Student: Which surface does this nanobody cover on its target, a Pediococcus prebacteriocin?

Target: MDKKQQEIFDLIDTAYKDPKIKQNPEISSFLLTYATELENNVEVKLVCIRISRKITYYLLAHHYVAPQALTTLYQGIAANAEKYWGLIYLY

Starting nanobody: QVQLVESGGGLVQAGGSLRLSCAASGSIFSIFNMGWYRQAPGKQRDFLAVISSRGRTKYADSVKGRFTISRDNAKNTAYLQMNSLKVEDTAVYYCAARPPVDNSPRYWGQGTQVTVSS

A model of the two together, with the target as the first chain:
């Protein structure tokens, strides 16, 4: 994996190892999916779009209640996206 | 659900200023990028400004230097400070919430009218 892919993979892996995430099959399942996509060389920007959207949908569906590790992951992905692509949807 | 309510519109003379507010109902405001748009009758909705959850900003060329976007995550509110207003700034102004990295706004307010008289 290149540097950008590795940074995003490491953020997902950190969240995946969190005890509260491990106890949540819905979150664990989608984190594993996106980590696997990165390992299979799916384009990192596309993975970031997909996981950010998935986390947002999860938070809305669960009345903004989630393990802190999920929120930390979301913020880390957002920071990396701004670092590499800026505000990529300014229309 | 996320609901957005704009306020602060009204009638103002050319050269004047207004400050628009966009209050979000919902506890996750801080994870969205917030944008301001406007639409005059019979025209397309135009992008004006965006502010990221981390505070980075971008502006349309037509308003750069006159408009300033800001946010207060503790108050779940985004703002648009509009200075040196012109008659052509007359429109309905909308705020929108955008997840980071998403290509389009996902949640819209109902709009607030701004009318600039000469």
């Amino acid at each position: 994996m290149d540097k950008k892919q590795q940074e995003i993979f490491d953020l997902i892996d950190t969240a995946y190892k969190d005890p509260k995430i491990k106890q949540n099959p819905e979150i664990s399942s989608f984190l594993l999916t996106y980590a696997t996509e990165l390992e299979n060389n799916v384009e990192v920007k596309l993975v970031c779009i997909r996981i950010s959207r998935k986390i947002t949908y999860y938070l809305l569906a669960h009345h903004y209640v989630a393990p802190q590790a999920l929120t930390t992951l979301y913020q880390g992905i957002a920071a990396n996206a701004e670092k590499y692509w800026g505000l990529i949807y300014l229309y | 659900q996320v609901q957005l309510v704009e306020s602060g519109g009204g009638l103002v003379q050319a050269g004047g200023s207004l400050r628009l507010s966009c209050a979000a109902s919902g506890s996750i405001f801080s994870i969205f990028n917030m944008g301001w748009y406007r639409q005059a009758p019979g025209k397309q909705r135009d992008f004006l400004a965006v502010i990221s959850s981390r505070g980075r900003t971008k502006y349309a060329d037509s308003v750069k230097g006159r408009f300033t976007i800001s946010r207060d995550n503790a108050k779940n509110t985004a703002y648009l400070q509009m200075n040196s207003l012109k008659v052509e700034d007359t429109a309905v102004y909308y705020c929108a919430a955008r997840p980071p990295v998403d290509n389009s706004p996902r949640y819209w307010g109902q709009g607030t009218q701004v009318t600039v008289s000469s």

Tutor: A largely helical face, including target Thr56, Leu60, Tyr74 and Glu82, plus nearby loops. Numbering is sequential along each chain, not by an antibody scheme. Every structure and outcome here is computed rather than measured.

Student: One variant combines binder swaps Phe32Tyr, Pro99Asp and Asp102Leu. Phe32 rests on target Thr56, Pro99 grazes Thr56 and Tyr74, and Asp102 salt-bridges Arg53. Does affinity go up or down?

Tutor: Down, in the prediction, with no reliable pose. Losing the salt bridge may matter, but no swap is isolated.

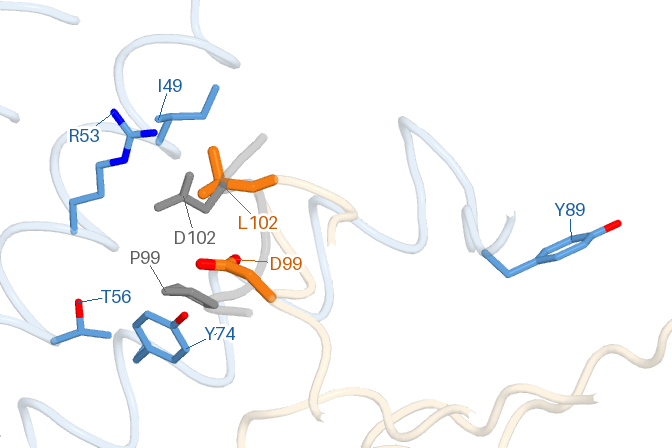
Asp102Leu and Pro99Asp near target Arg53, Thr56 and Tyr74, with old side chains gray, new ones orange and target residues blue. In every panel, a dashed line is a polar contact in that particular model; some don't hold up in repeat predictions, and the text doesn't count them.

Student: Binder Arg98 only brushes target Tyr89. Would you expect Arg98Trp to help engagement?

Tutor: No, it should hinder it. The placement is uncertain, so contacts offer no explanation.

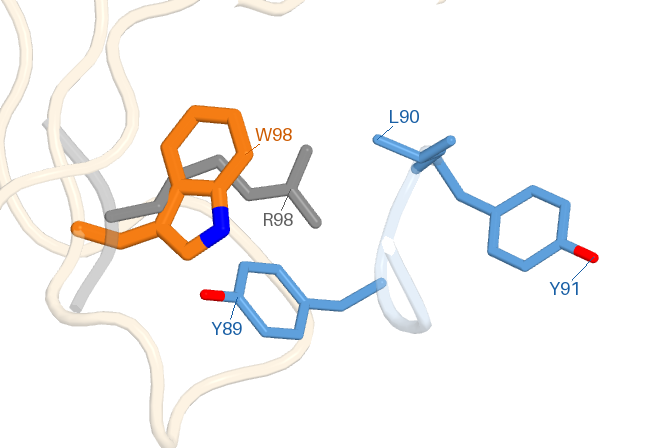
Arg98Trp laid onto the earlier pose, beside target Tyr89, Leu90 and Tyr91.

Student: Now Arg98Trp comes with Pro99Leu and Pro100Leu. Pro99 grazes target Thr56 and Tyr74; Pro100 lies against Tyr74 and Ala78. True or false: this binds less well than the running best.

Tutor: False; predicted binding improves, and all three carry forward. The pose shifts, putting Trp98 against target Leu90, Leu99 against Thr56 and Leu100 against Tyr74. Replacing two rigid prolines may let CDR3 settle its hydrophobic side chains. Arg98Trp was unfavorable alone, so credit goes to the combination.

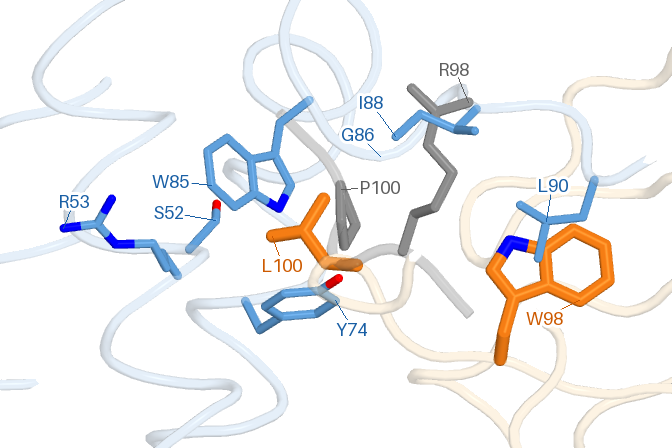
Pro100Leu and Arg98Trp with target Tyr74, Ile88 and Leu90.

Student: Binder Leu100 touches target Tyr74, Val101 touches Arg53 and Thr56, and Tyr107 hydrogen-bonds to Tyr64. Do Leu100Thr, Val101Met and Tyr107Arg push affinity up or down?

Tutor: Far down, as modelled, with no trustworthy pose. Reduced hydrophobic packing, crowding or a lost hydrogen bond could each contribute.

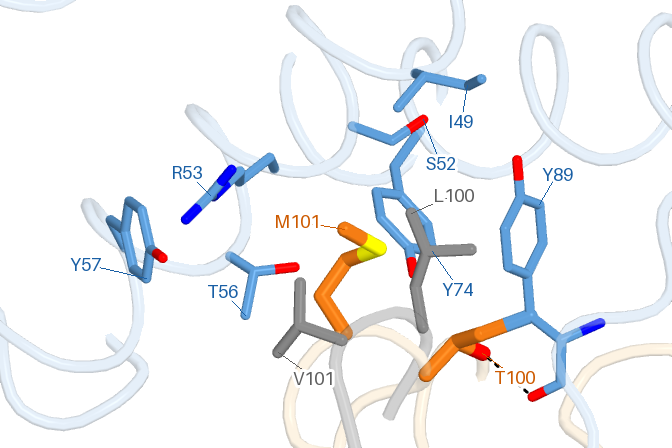
Val101Met and Leu100Thr near target Arg53, Thr56 and Tyr74.

Student: Binder Asp102 now hardly reaches target Ile88. Should Asp102Glu help?

Tutor: No, it should hinder engagement greatly, and the pose is uncertain. The charge is unchanged, and such a faint contact doesn't explain the drop.

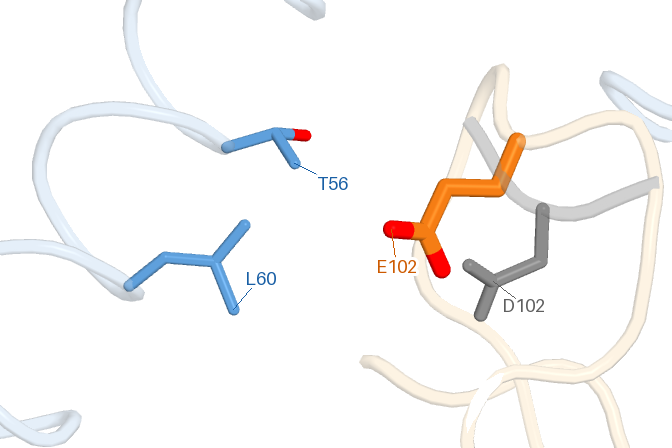
Asp102Glu with target Thr56 and Leu60.

Student: Binder Arg106 leans on target Leu60. True or false: Arg106Trp weakens binding.

Tutor: True, predicted binding is much weaker, without a dependable pose. A rigid ring may be a poor substitute for arginine's flexible, charged side chain.

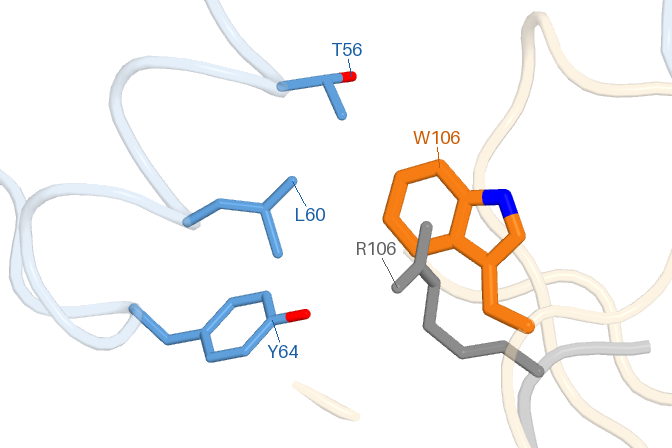
Arg106Trp near target Thr56, Leu60 and Tyr64.

Student: Suppose Arg106Trp joins Lys58Met and Pro105Phe. Besides binder Arg106 on target Leu60, Lys58 touches Tyr89 and hydrogen-bonds to Tyr91, while Pro105 meets Leu90. Up or down?

Tutor: Sharply down in the model, with no clear placement. Arg106Trp already does that alone, so we learn little about its companions.

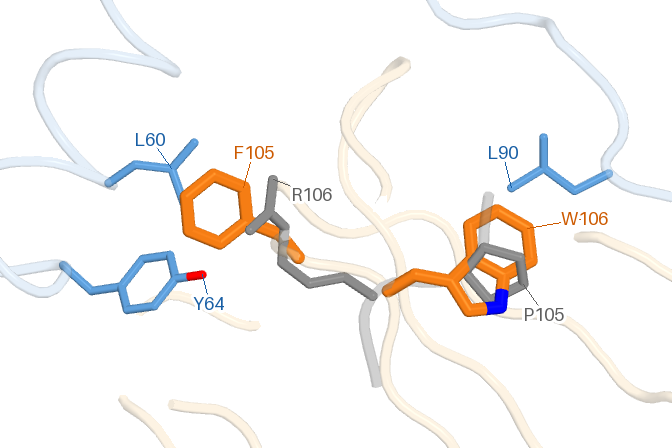
Pro105Phe and Arg106Trp laid onto the earlier pose, near target Leu60, Tyr64 and Leu90.

Student: In CDR2, binder Arg54 lies against target Ala79 and Glu82. Would you expect Arg54Thr to help?

Tutor: Yes, it should, and it joins the running best. Thr54 keeps the Ala79 contact and hydrogen-bonds to Glu82, while binder Ser52 gains target Ile88. Arginine's starting salt bridge to Glu82 had already gone, and a short hydroxyl-bearing side chain probably fits this spot more neatly.

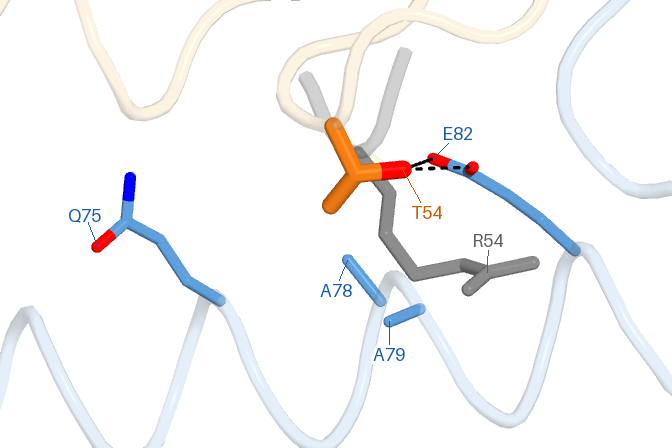
Arg54Thr among target Gln75, Ala78, Ala79 and Glu82.

Student: Binder Leu99 contacts target Thr56 and Tyr74. True or false: Leu99Ile binds less well.

Tutor: True, by prediction. Ile99 meets target Leu60 instead, the pose moves, and binder Leu100 loses its backbone hydrogen bond to Tyr74. Both side chains are hydrophobic, so branching next to the backbone may be what unsettles the loop.

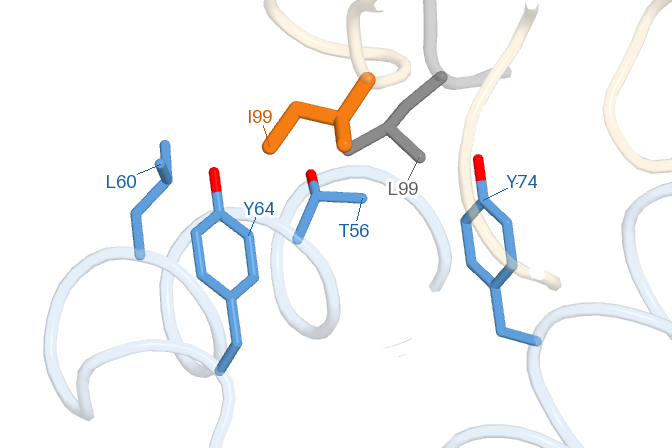
Leu99Ile with target Thr56, Leu60, Tyr64 and Tyr74.

Student: In CDR1, binder Phe32 now sits against target Tyr64. Which way does Phe32Tyr alone push affinity?

Tutor: Steeply down, computationally, leaving no convincing pose. The added hydroxyl may lack room or a hydrogen-bond partner.

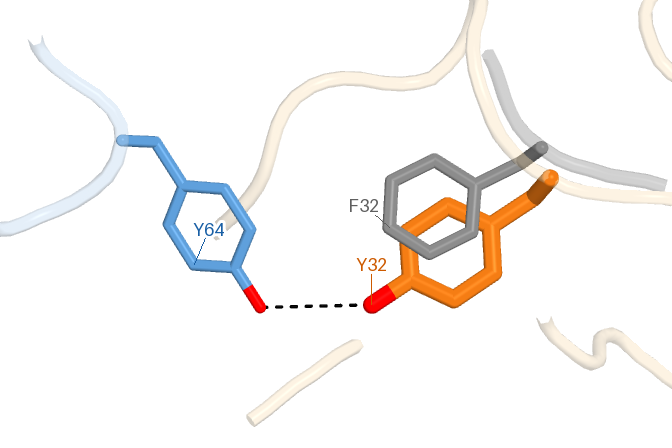
Phe32Tyr beside target Tyr64.

Student: Binder Ser52 hydrogen-bonds to target Glu82 and touches Ile88. Should Ser52His help?

Tutor: No, predicted engagement seems unaffected, and the running best stays. His52 just skims target Tyr91, and the pose shifts. Binder Thr54 loses its Glu82 hydrogen bond, but Leu99 gains target Leu60 and Leu100 gains target Ser52, so losses and gains may cancel.

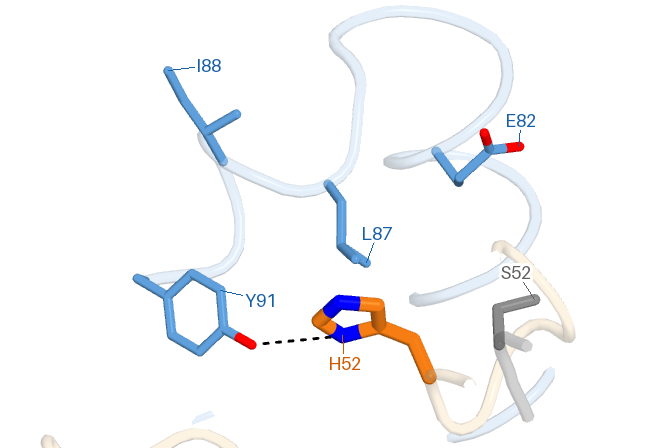
Ser52His near target Glu82, Ile88 and Tyr91.

Student: Take Ser52Ile, Thr54Ser and Leu99Lys together. Binder Ser52 and Thr54 hydrogen-bond to target Glu82 and touch Ile88 and Ala79 respectively; Leu99 touches Thr56 and Tyr74. True or false: binding weakens.

Tutor: True, predicted binding falls greatly, with no reliable pose. Ile52 has no hydroxyl and Lys99 brings charge to a hydrophobic contact, but their effects can't be separated.

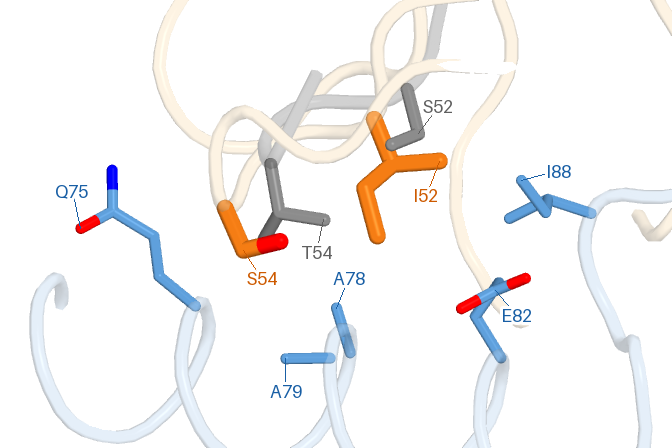
Ser52Ile and Thr54Ser near target Ala79, Glu82 and Ile88.

Student: Binder Pro105 now rests on target Tyr91. Does Pro105Trp send affinity up or down?

Tutor: Far down, in the model. Trp105 scarcely reaches target Leu60, and binder Ser52, Leu100 and Val101 each lose a contact. Proline's compact ring may both shape CDR3 and fit against Tyr91.

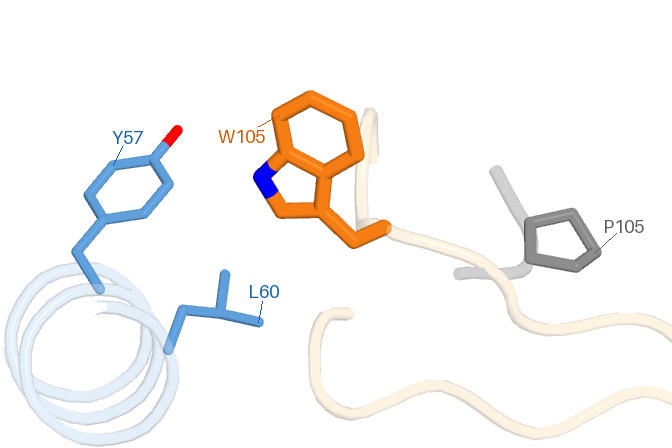
Pro105Trp near target Tyr57 and Leu60, with the old binder laid onto the new pose.

Student: Binder Val101 presses on target Ser52, Arg53 and Thr56. Would you expect Val101Gly to help?

Tutor: Yes, it should help greatly, and it carries forward. The Gly101 backbone hydrogen-bonds to target Thr56. Binder Ile31 regains a backbone hydrogen bond to Tyr74, and binder Ser53 forms a hydrogen bond with Gln75. Removing the side chain probably lets the loop lie closer to the helix.

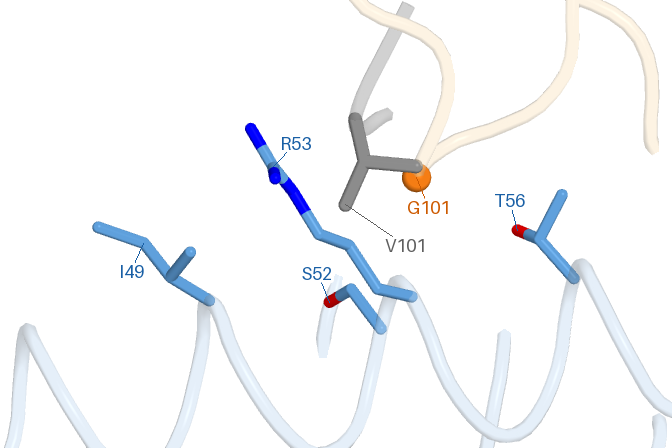
Val101Gly beside target Ser52, Arg53 and Thr56.

Student: Binder Arg106 still leans on target Leu60. True or false: Arg106Met binds less well than the running best.

Tutor: True, much less well, as predicted. Met106 keeps that contact, but the hydrogen bonds from binder Ile31 and Ser53 disappear, as does Leu99's contact with target Leu60. Since tryptophan also fares badly, arginine's charged tip may matter, although the contacts don't show how.

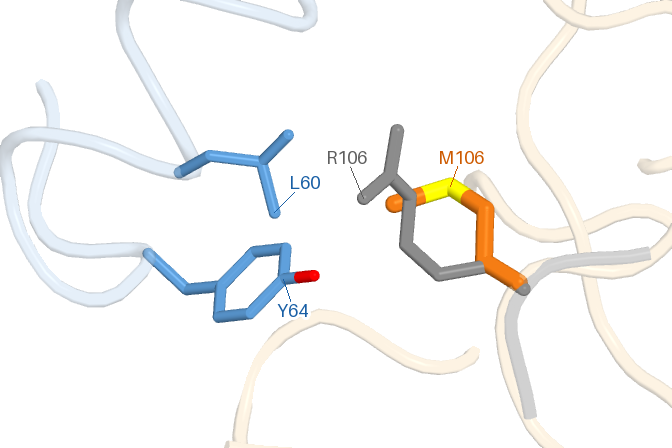
Arg106Met with target Leu60 and Tyr64.

Student: Binder Ser52 retains its hydrogen bond to target Glu82. Up or down with Ser52Tyr?

Tutor: A long way down, in the prediction. Tyr52 lies against target Tyr89 instead, binder Ile31 loses its hydrogen bond to Tyr74, and framework Tyr37 leaves Tyr91. Histidine is tolerated in the earlier design without serine's hydrogen bond, so tyrosine's greater bulk, or a less forgiving pose, may be responsible.

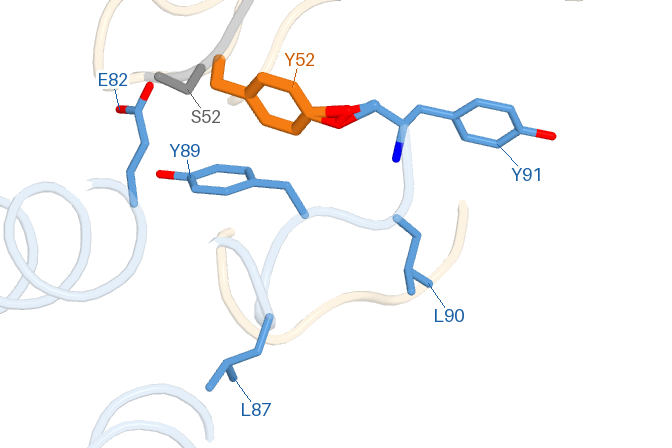
Ser52Tyr near target Glu82, Tyr89 and Tyr91.

Student: Which design is best overall?

Tutor: The one carrying Arg54Thr, Arg98Trp, Pro99Leu, Pro100Leu and Val101Gly. It has a confidently modelled interface and is predicted to bind far better than the start.

Final nanobody: QVQLVESGGGLVQAGGSLRLSCAASGSIFSIFNMGWYRQAPGKQRDFLAVISSTGRTKYADSVKGRFTISRDNAKNTAYLQMNSLKVEDTAVYYCAAWLLGDNSPRYWGQGTQVTVSS

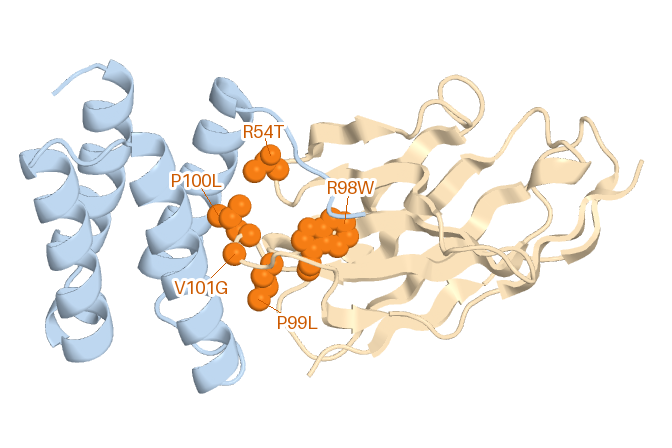
The whole final complex, with the target pale blue, the binder pale orange and side chains that differ from the start as orange spheres.

Student: What does this target want from a binder?

Tutor: The predictions favor hydrophobic packing on its helices, secured by close hydrogen bonds. Binder Leu99 covers target Thr56, Leu60 and Tyr64, while Leu100 covers Ser52, Tyr74, Ile77 and Ala78. Glycine at binder 101 lets the backbone reach target Thr56, and the backbones of binder Ile31 and Leu100 bond to Tyr74.

Small hydroxyl-bearing residues suit CDR2: binder Ser52 and Thr54 bond to target Glu82, and Ser53 to Gln75, while Arg56 salt-bridges Glu82. Target Tyr64 takes binder Phe32 and Tyr107; target Tyr91 takes Pro105 and framework Tyr37 and Phe47.

The predictions also favor keeping binder Asp102 and Arg106, for less clear reasons. They disfavor isoleucine at 99, tyrosine at 32 or 52, tryptophan at 105, and tryptophan at 98 without the accompanying leucines. On this surface, room for the backbone appears to matter more than added bulk.